Researcher: The target is the phage Cro-like repressor from Paucilactobacillus hokkaidonensis.

Target sequence: MIKEMINLNAIKRKRIEKMYTVSEMAELLDLRSPDKYFRRESGEYNFQVNELPALSKALGMPIENFFVTDLRKSKNKEVVK

Starting minibinder: QVTIDDIYDAIWKIEEIMVRKGIYDGSELKEILSKLLSILKRFVAGGSEELSESVQEELASLLKALEEVAKRIEAQ

This is the structural model for those sequences.
């Protein structure tokens, strides 16, 4: 099991790219405070399954893009699709 | 030389401090954050990194200022 975890760095960068604050993300995910969101983005807490659709919609990222792995996906990291 | 990755990392570091310390508008951190976001927005909107030498110097100054402000805040 090499990298089947959520790609937190991709989430962080996409959020910043879209100019969303941590507070705005917390509201979008229906979290009680910015700290709750930040701890998820930092990896201290896990995103809950019920939070992923809202995260996907907010960031414009398909949920499958959250789970990018380095294991033998064989040069398809930058592949269109 | 400051990279686009350094800009993202700096923004995230500011956000971490602001959340952890409960810092709001009117702070030195918010001022630095606004400037970094402005530069990043131009870079992202342009689709390529056309970072002039003067922008590179501004980014280096902002990162140094961030280090100094963060150190002062953590000492409190």
């Amino acid at each position: 099991m090499i990298k089947e975890m959520i790609n937190l760095n991709a989430i962080k960068r996409k959020r910043i790219e879209k100019m969303y604050t941590v507070s705005e993300m917390a509201e979008l995910l229906d979290l009680r405070s910015p700290d709750k969101y930040f701890r998820r983005e930092s990896g201290e807490y896990n995103f809950q399954v019920n939070e992923l659709p809202a995260l996907s919609k907010a960031l414009g990222m398909p949920i499958e893009n959250f789970f990018v792995t380095d294991l033998r996906k064989s040069k398809n990291k930058e592949v269109v699709k | 030389q400051v990279t686009i990755d350094d800009i993202y990392d700096a923004i995230w570091k500011i956000e971490e401090i602001m959340v952890r310390k409960g810092i709001y508008d009117g702070s030195e951190l918010k001022e630095i954050l606004s400037k970094l976001l402005s530069i990043l927005k131009r870079f992202v909107a342009g689709g390529s990194e056309e970072l002039s030498e003067s922008v590179q110097e501004e980014l280096a100054s902002l990162l140094k200022a961030l280090e100094e402000v963060a150190k002062r805040i953590e000492a409190q």

Modeller: All structures and outcomes here are computed predictions, with no measurement of binding behind them.

Researcher: What does E15→D do in the binder's first helix?

Modeller: It gives a predicted gain and becomes the working design. Both acids form a salt bridge with target R15 and touch V22, but glutamate also lies near the target's negative E41. The shorter aspartate probably keeps the attraction while easing that repulsion.

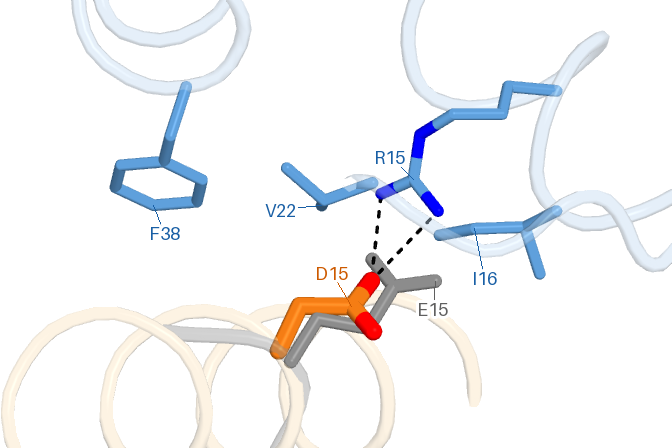
E15→D beside target R15, I16, V22 and F38, with the old binder overlaid on the new pose; old side chains are gray, new ones orange and target residues blue. Dashes in these pictures mark polar contacts in a single prediction; only those that persist from model to model count as bonds in the text.

Researcher: And I11→L + L40→F, in the first and second helices?

Modeller: The pair brings a predicted loss. L11 still meets target I16, while F40 gives up leucine's faint contact there. The binder shifts, its Y8 and W12 lose hydrogen bonds to target E17 and E41, and its D15 moves near E41. Either replacement could be responsible.

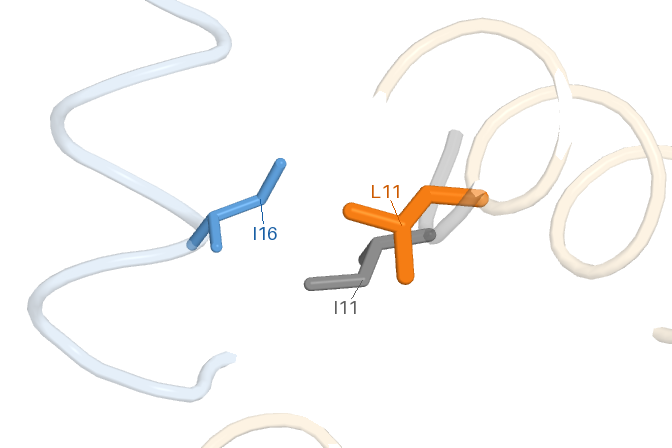
I11→L beside target I16.

Researcher: What about L37→R in the second helix?

Modeller: A large predicted gain, so it joins the working design. Arginine lies against target M19 as leucine does, with no new salt bridge. Binder W12 now reaches target I16, and binder L40 meets I16 and M19. Arginine's long hydrocarbon stem may cover the methionine while letting its neighbours settle closer.

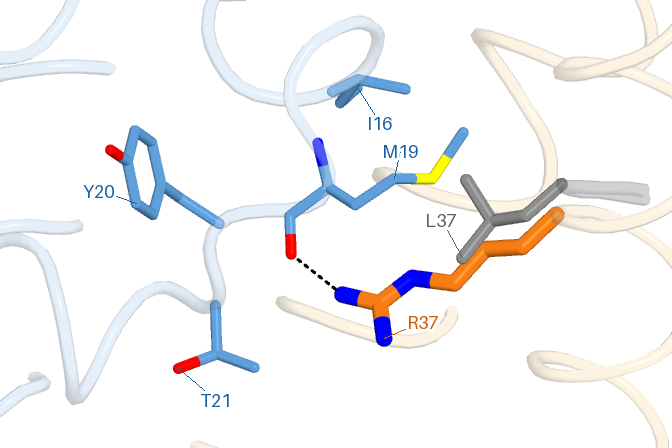
L37→R with target I16, M19, Y20 and T21.

Researcher: How does Q1→H + V19→F fare?

Modeller: The predicted loss is large. Binder position 1 stays clear of the target. In the first helix, V19 nestles among target V22, P34, D35 and F38, and phenylalanine keeps these except D35. Crowding by the ring is plausible, though this pair cannot isolate it.

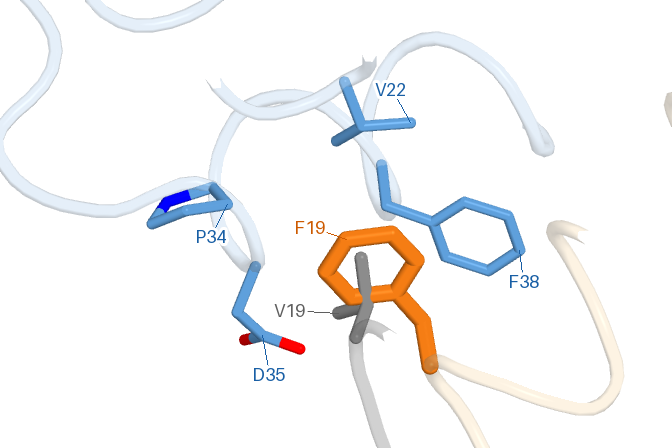
V19→F among target V22, P34, D35 and F38.

Researcher: What happens with R37→S?

Modeller: That causes a large predicted loss. Serine only grazes target M19, and the binder moves, breaking the W12 hydrogen bond to target E41 and the L40 contact with target I16. Serine seems too short to support this side of the interface.

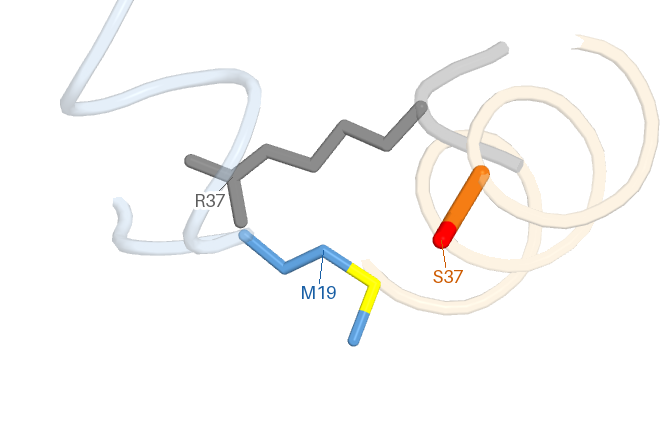
R37→S beside target M19, with the old binder overlaid on the new pose.

Researcher: And I11→V?

Modeller: It comes out as a predicted loss. Valine still touches target I16, but the pose changes, and binder W12 and L40 both leave that residue. Isoleucine's extra carbon may help hold this hydrophobic cluster together.

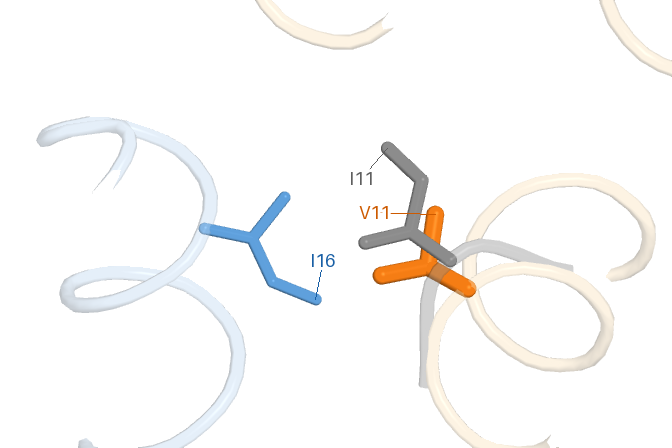
I11→V beside target I16.

Researcher: What about E49→W + E50→A, in a binder loop?

Modeller: The prediction is essentially unchanged, and the working design stays. Neither position engages the target consistently, before or after, so the added hydrophobic surface has no apparent partner.

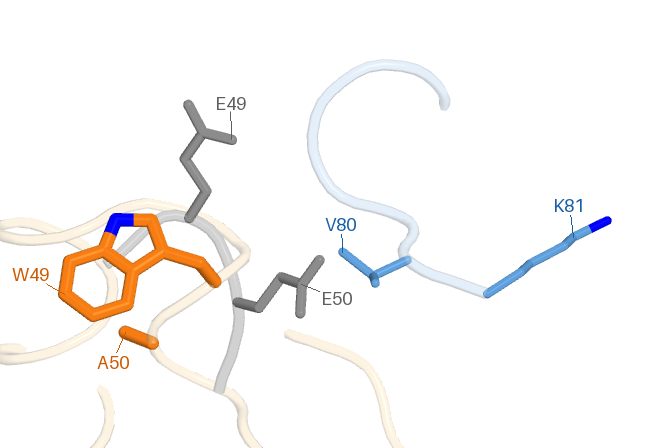
E49→W + E50→A with target V80 and K81.

Researcher: How about Q1→G + V19→A?

Modeller: No appreciable predicted change. G1 remains off the interface. A19 keeps target P34 and F38 but lets go of V22 and D35, while binder R20 comes near the similarly charged target R39.

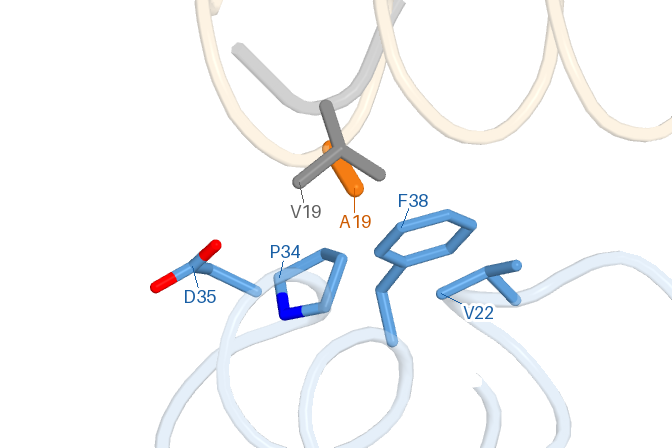
V19→A among target V22, P34, D35 and F38.

Researcher: And V19→A alone?

Modeller: Again the prediction holds level, so valine stays. Alanine retains target P34 and F38, and binder W12 adds a contact with target E41. Valine's reach to V22 and D35 appears dispensable.

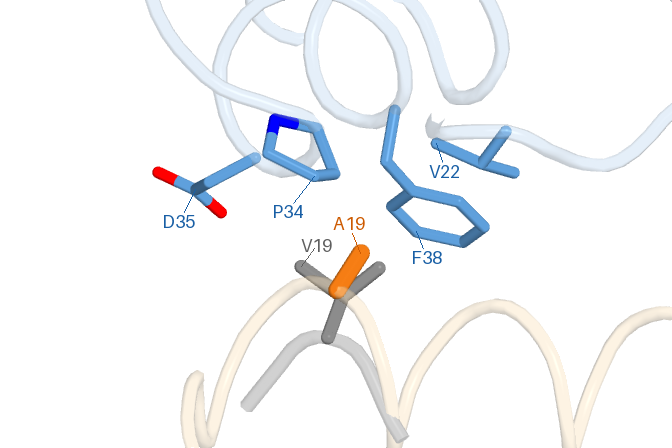
V19→A alone, with target V22, P34, D35 and F38.

Researcher: What does Y8→Q do in the first helix?

Modeller: It leads to a predicted loss. Tyrosine spans target R13, I16 and E17. Glutamine keeps R13 and I16 and hydrogen-bonds to the R13 backbone, but misses E17. Even new salt bridges from binder D9 to target K12 and R13 do not seem to make up for the tyrosine.

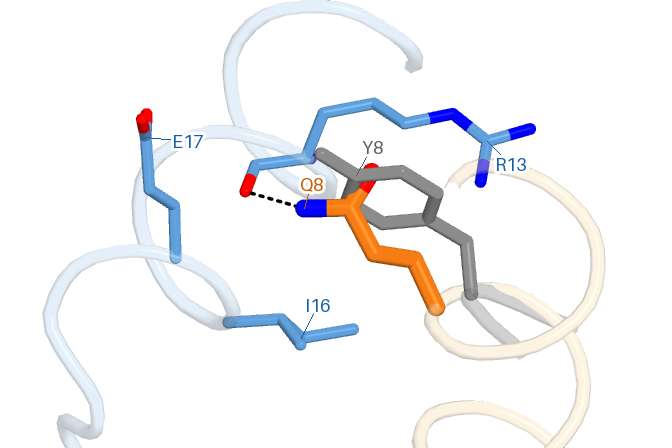
Y8→Q with target R13, I16 and E17.

Researcher: What about I7→L + V44→L?

Modeller: Together they yield a predicted gain, and both enter the working design. Position 7, in the first helix, has no lasting target contact either way. Position 44, in the second, rests against target E17 as valine or leucine. The contacts don't explain the gain or show which replacement supplies it.

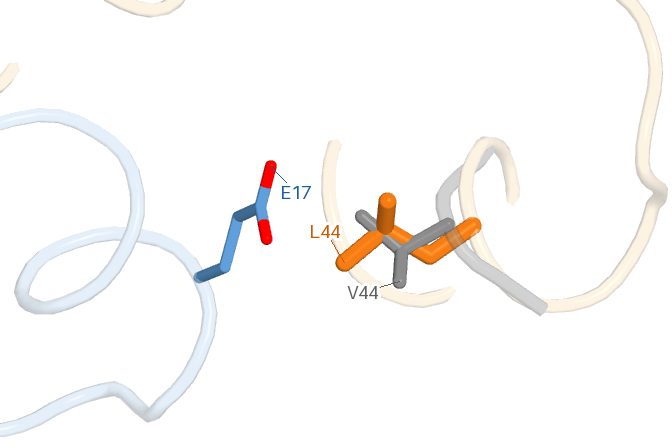
V44→L beside target E17.

Researcher: And Y8→F + S54→D?

Modeller: This variant suffers a large predicted loss. Position 54, in the third helix, stays off the interface. F8 keeps target R13 and I16 but lacks the hydroxyl that hydrogen-bonds to E17. The binder shifts, and its W12 leaves target I16. I suspect the hydroxyl, though both positions change here.

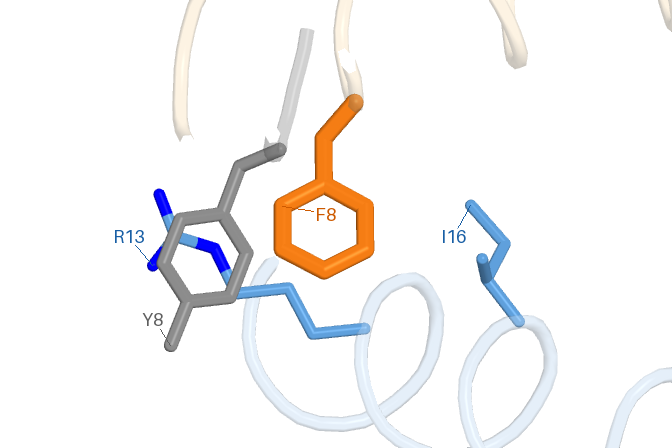
Y8→F with target R13 and I16, the old binder overlaid on the new pose.

Researcher: How does D5→N + L40→Y turn out?

Modeller: As a large predicted loss. In the first helix, neutral N5 trades a salt bridge with target R13 for a hydrogen bond. Y40 keeps target M19 but touches E17 instead of I16. Binder W12 also loses I16, and binder R20 loses target F38 and its salt bridge to E44. Weaker charge pairing, a disturbed hydrophobic cluster or both could account for it.

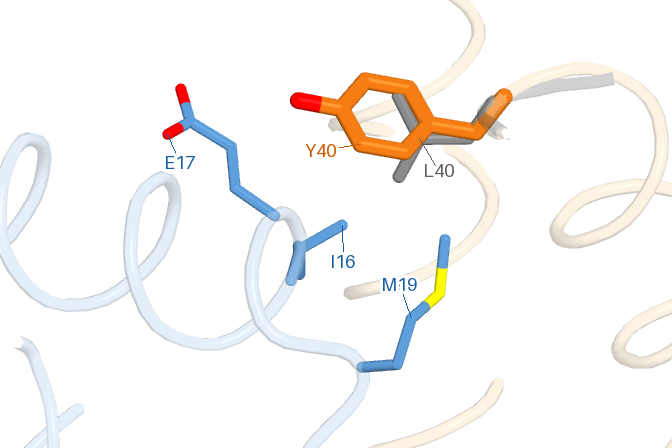
L40→Y with target I16, E17 and M19, the old binder overlaid on the new pose.

Researcher: What about V19→F by itself?

Modeller: It produces a large predicted loss. Phenylalanine touches target P34 and F38 but not V22 or D35, and binder Y8 loses its hydrogen bond to target E17. Alanine gives up the same local contacts at no evident cost, so bulk is the likelier problem.

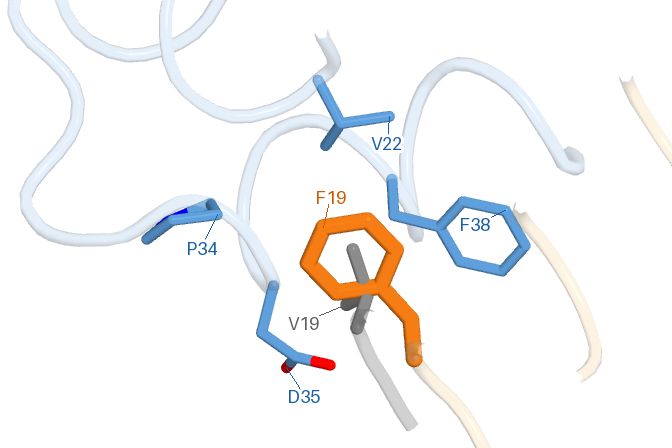
V19→F among target V22, P34, D35 and F38.

Researcher: And Y8→F by itself?

Modeller: A large predicted loss follows, without any help from S54→D. The ring still meets target R13 and I16, but the E17 hydrogen bond disappears. The pose shifts, pulling binder W12 off target I16 and binder R20 off F38 and E44. The hydroxyl probably anchors the helix. Glutamine also misses E17, but its other polar contacts may soften the cost.

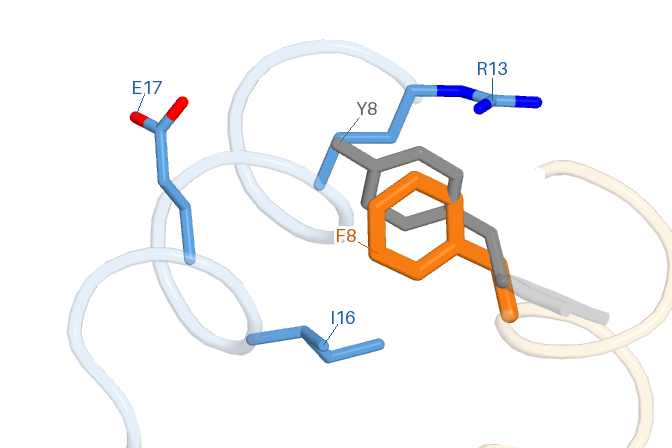
Y8→F with target R13, I16 and E17.

Researcher: What does E16→I + R20→H do in the first helix?

Modeller: It results in a large predicted loss. Both positions still touch target F38. Histidine removes the like-charge pairing with target R39 but also the salt bridge to E44, and binder V19 leaves target P34. The lost bridge may matter, but its effect cannot be separated from that of E16→I.

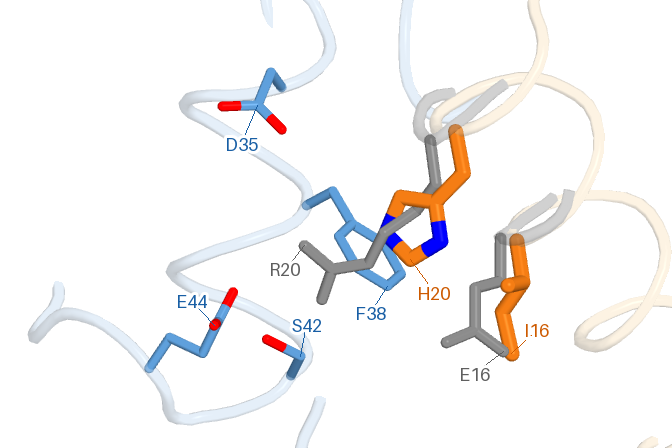
E16→I + R20→H with target D35, F38, S42 and E44.

Researcher: And Y24→E, in the loop after that helix?

Modeller: The prediction stays about even, and it is not kept. Neither side chain holds on to the target. Binder D9 gains a salt bridge to target K12, while binder R20 loses target F38 and E44. These may offset each other, or the E44 bridge may simply be dispensable.

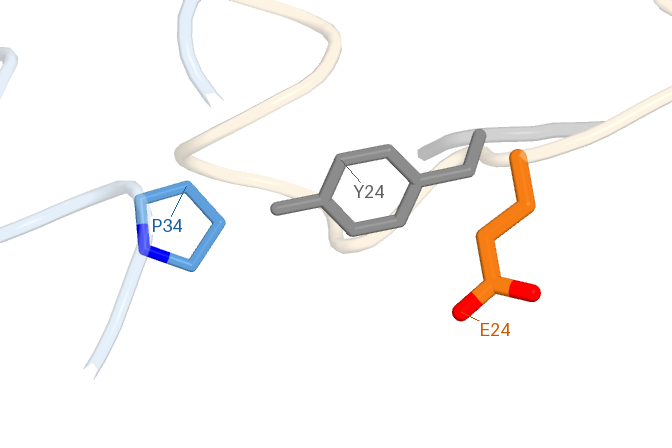
Y24→E near target P34.

Researcher: What about R20→W + L40→K?

Modeller: A large predicted loss, with no reliable placement of the binder from which to read new contacts. The pair swaps the arginine by target F38 and E44 for a bulky ring, and puts a charge where leucine meets target I16 and M19. Either could be disruptive.

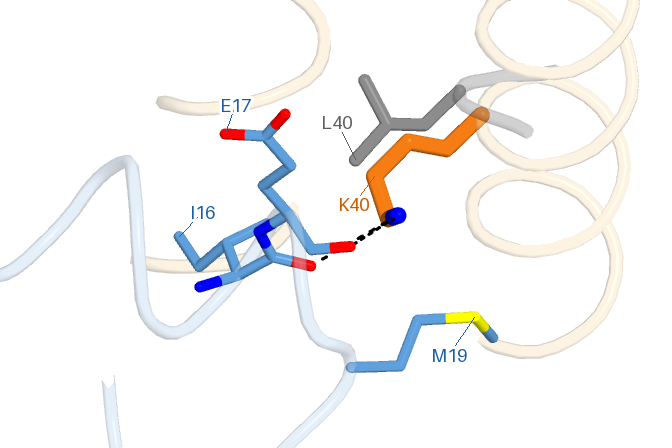
L40→K with target I16, E17 and M19.

Researcher: And S27→P in the second helix?

Modeller: It makes no real difference to the prediction and is not adopted. Neither residue engages the target. Proline often disrupts helices, but no cost shows here.

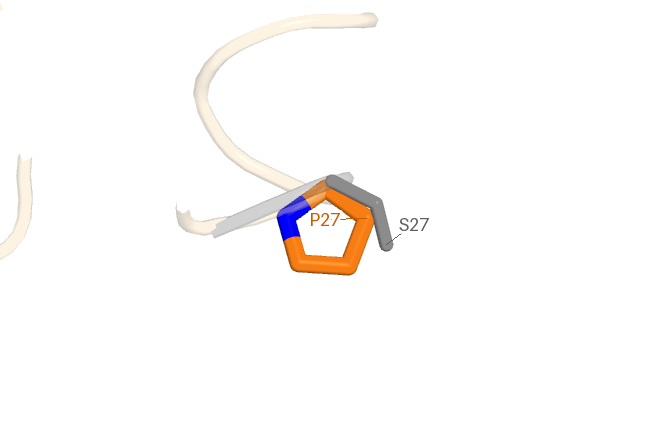
S27→P, with no target residue close enough to draw.

Researcher: Which design comes out best overall?

Modeller: The one carrying I7→L + E15→D + L37→R + V44→L. It shows a large predicted gain over the start, with a confidently modelled interface.

Final sequence: QVTIDDLYDAIWKIDEIMVRKGIYDGSELKEILSKLRSILKRFLAGGSEELSESVQEELASLLKALEEVAKRIEAQ

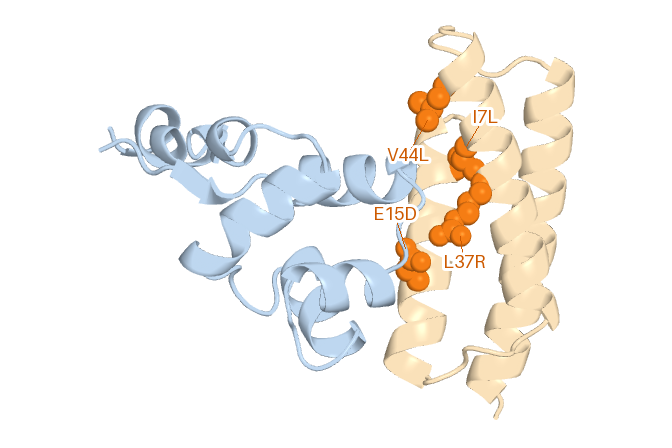
The final complex, with the target pale blue, the binder pale orange and side chains that differ from the start as orange spheres.

Researcher: What does this target want from a binder?

Modeller: The predictions favor hydrophobic cover over target I16 and M19, edged by well-placed polar groups. On the binder's first helix, that means tyrosine at 8 for its hydrogen bond to target E17, isoleucine at 11 against target I16, and a short acid at 15 that reaches target R15 while avoiding E41. Position 19 suits a small residue, valine or alanine, beside target P34 and F38. Binder W12, never replaced, spans target K12, I16, F38 and S42 and hydrogen-bonds to E41.

On the second helix, they favor a long arginine at 37 against target M19, which binder K41 also touches. Leucines at 7 and 44 are favored as a pair. Binder D5, E16, R20 and L40 are sensible to keep, although they are only ever replaced alongside something else.

The predictions argue against removing the hydroxyl at 8, shortening 11 to valine or 37 to serine, and placing a bulky ring at 19. More tentatively, they disfavor aromatic or charged residues at 40. Replacements at 24, 27, 49 and 50, which lack lasting target contacts, offer no predicted benefit.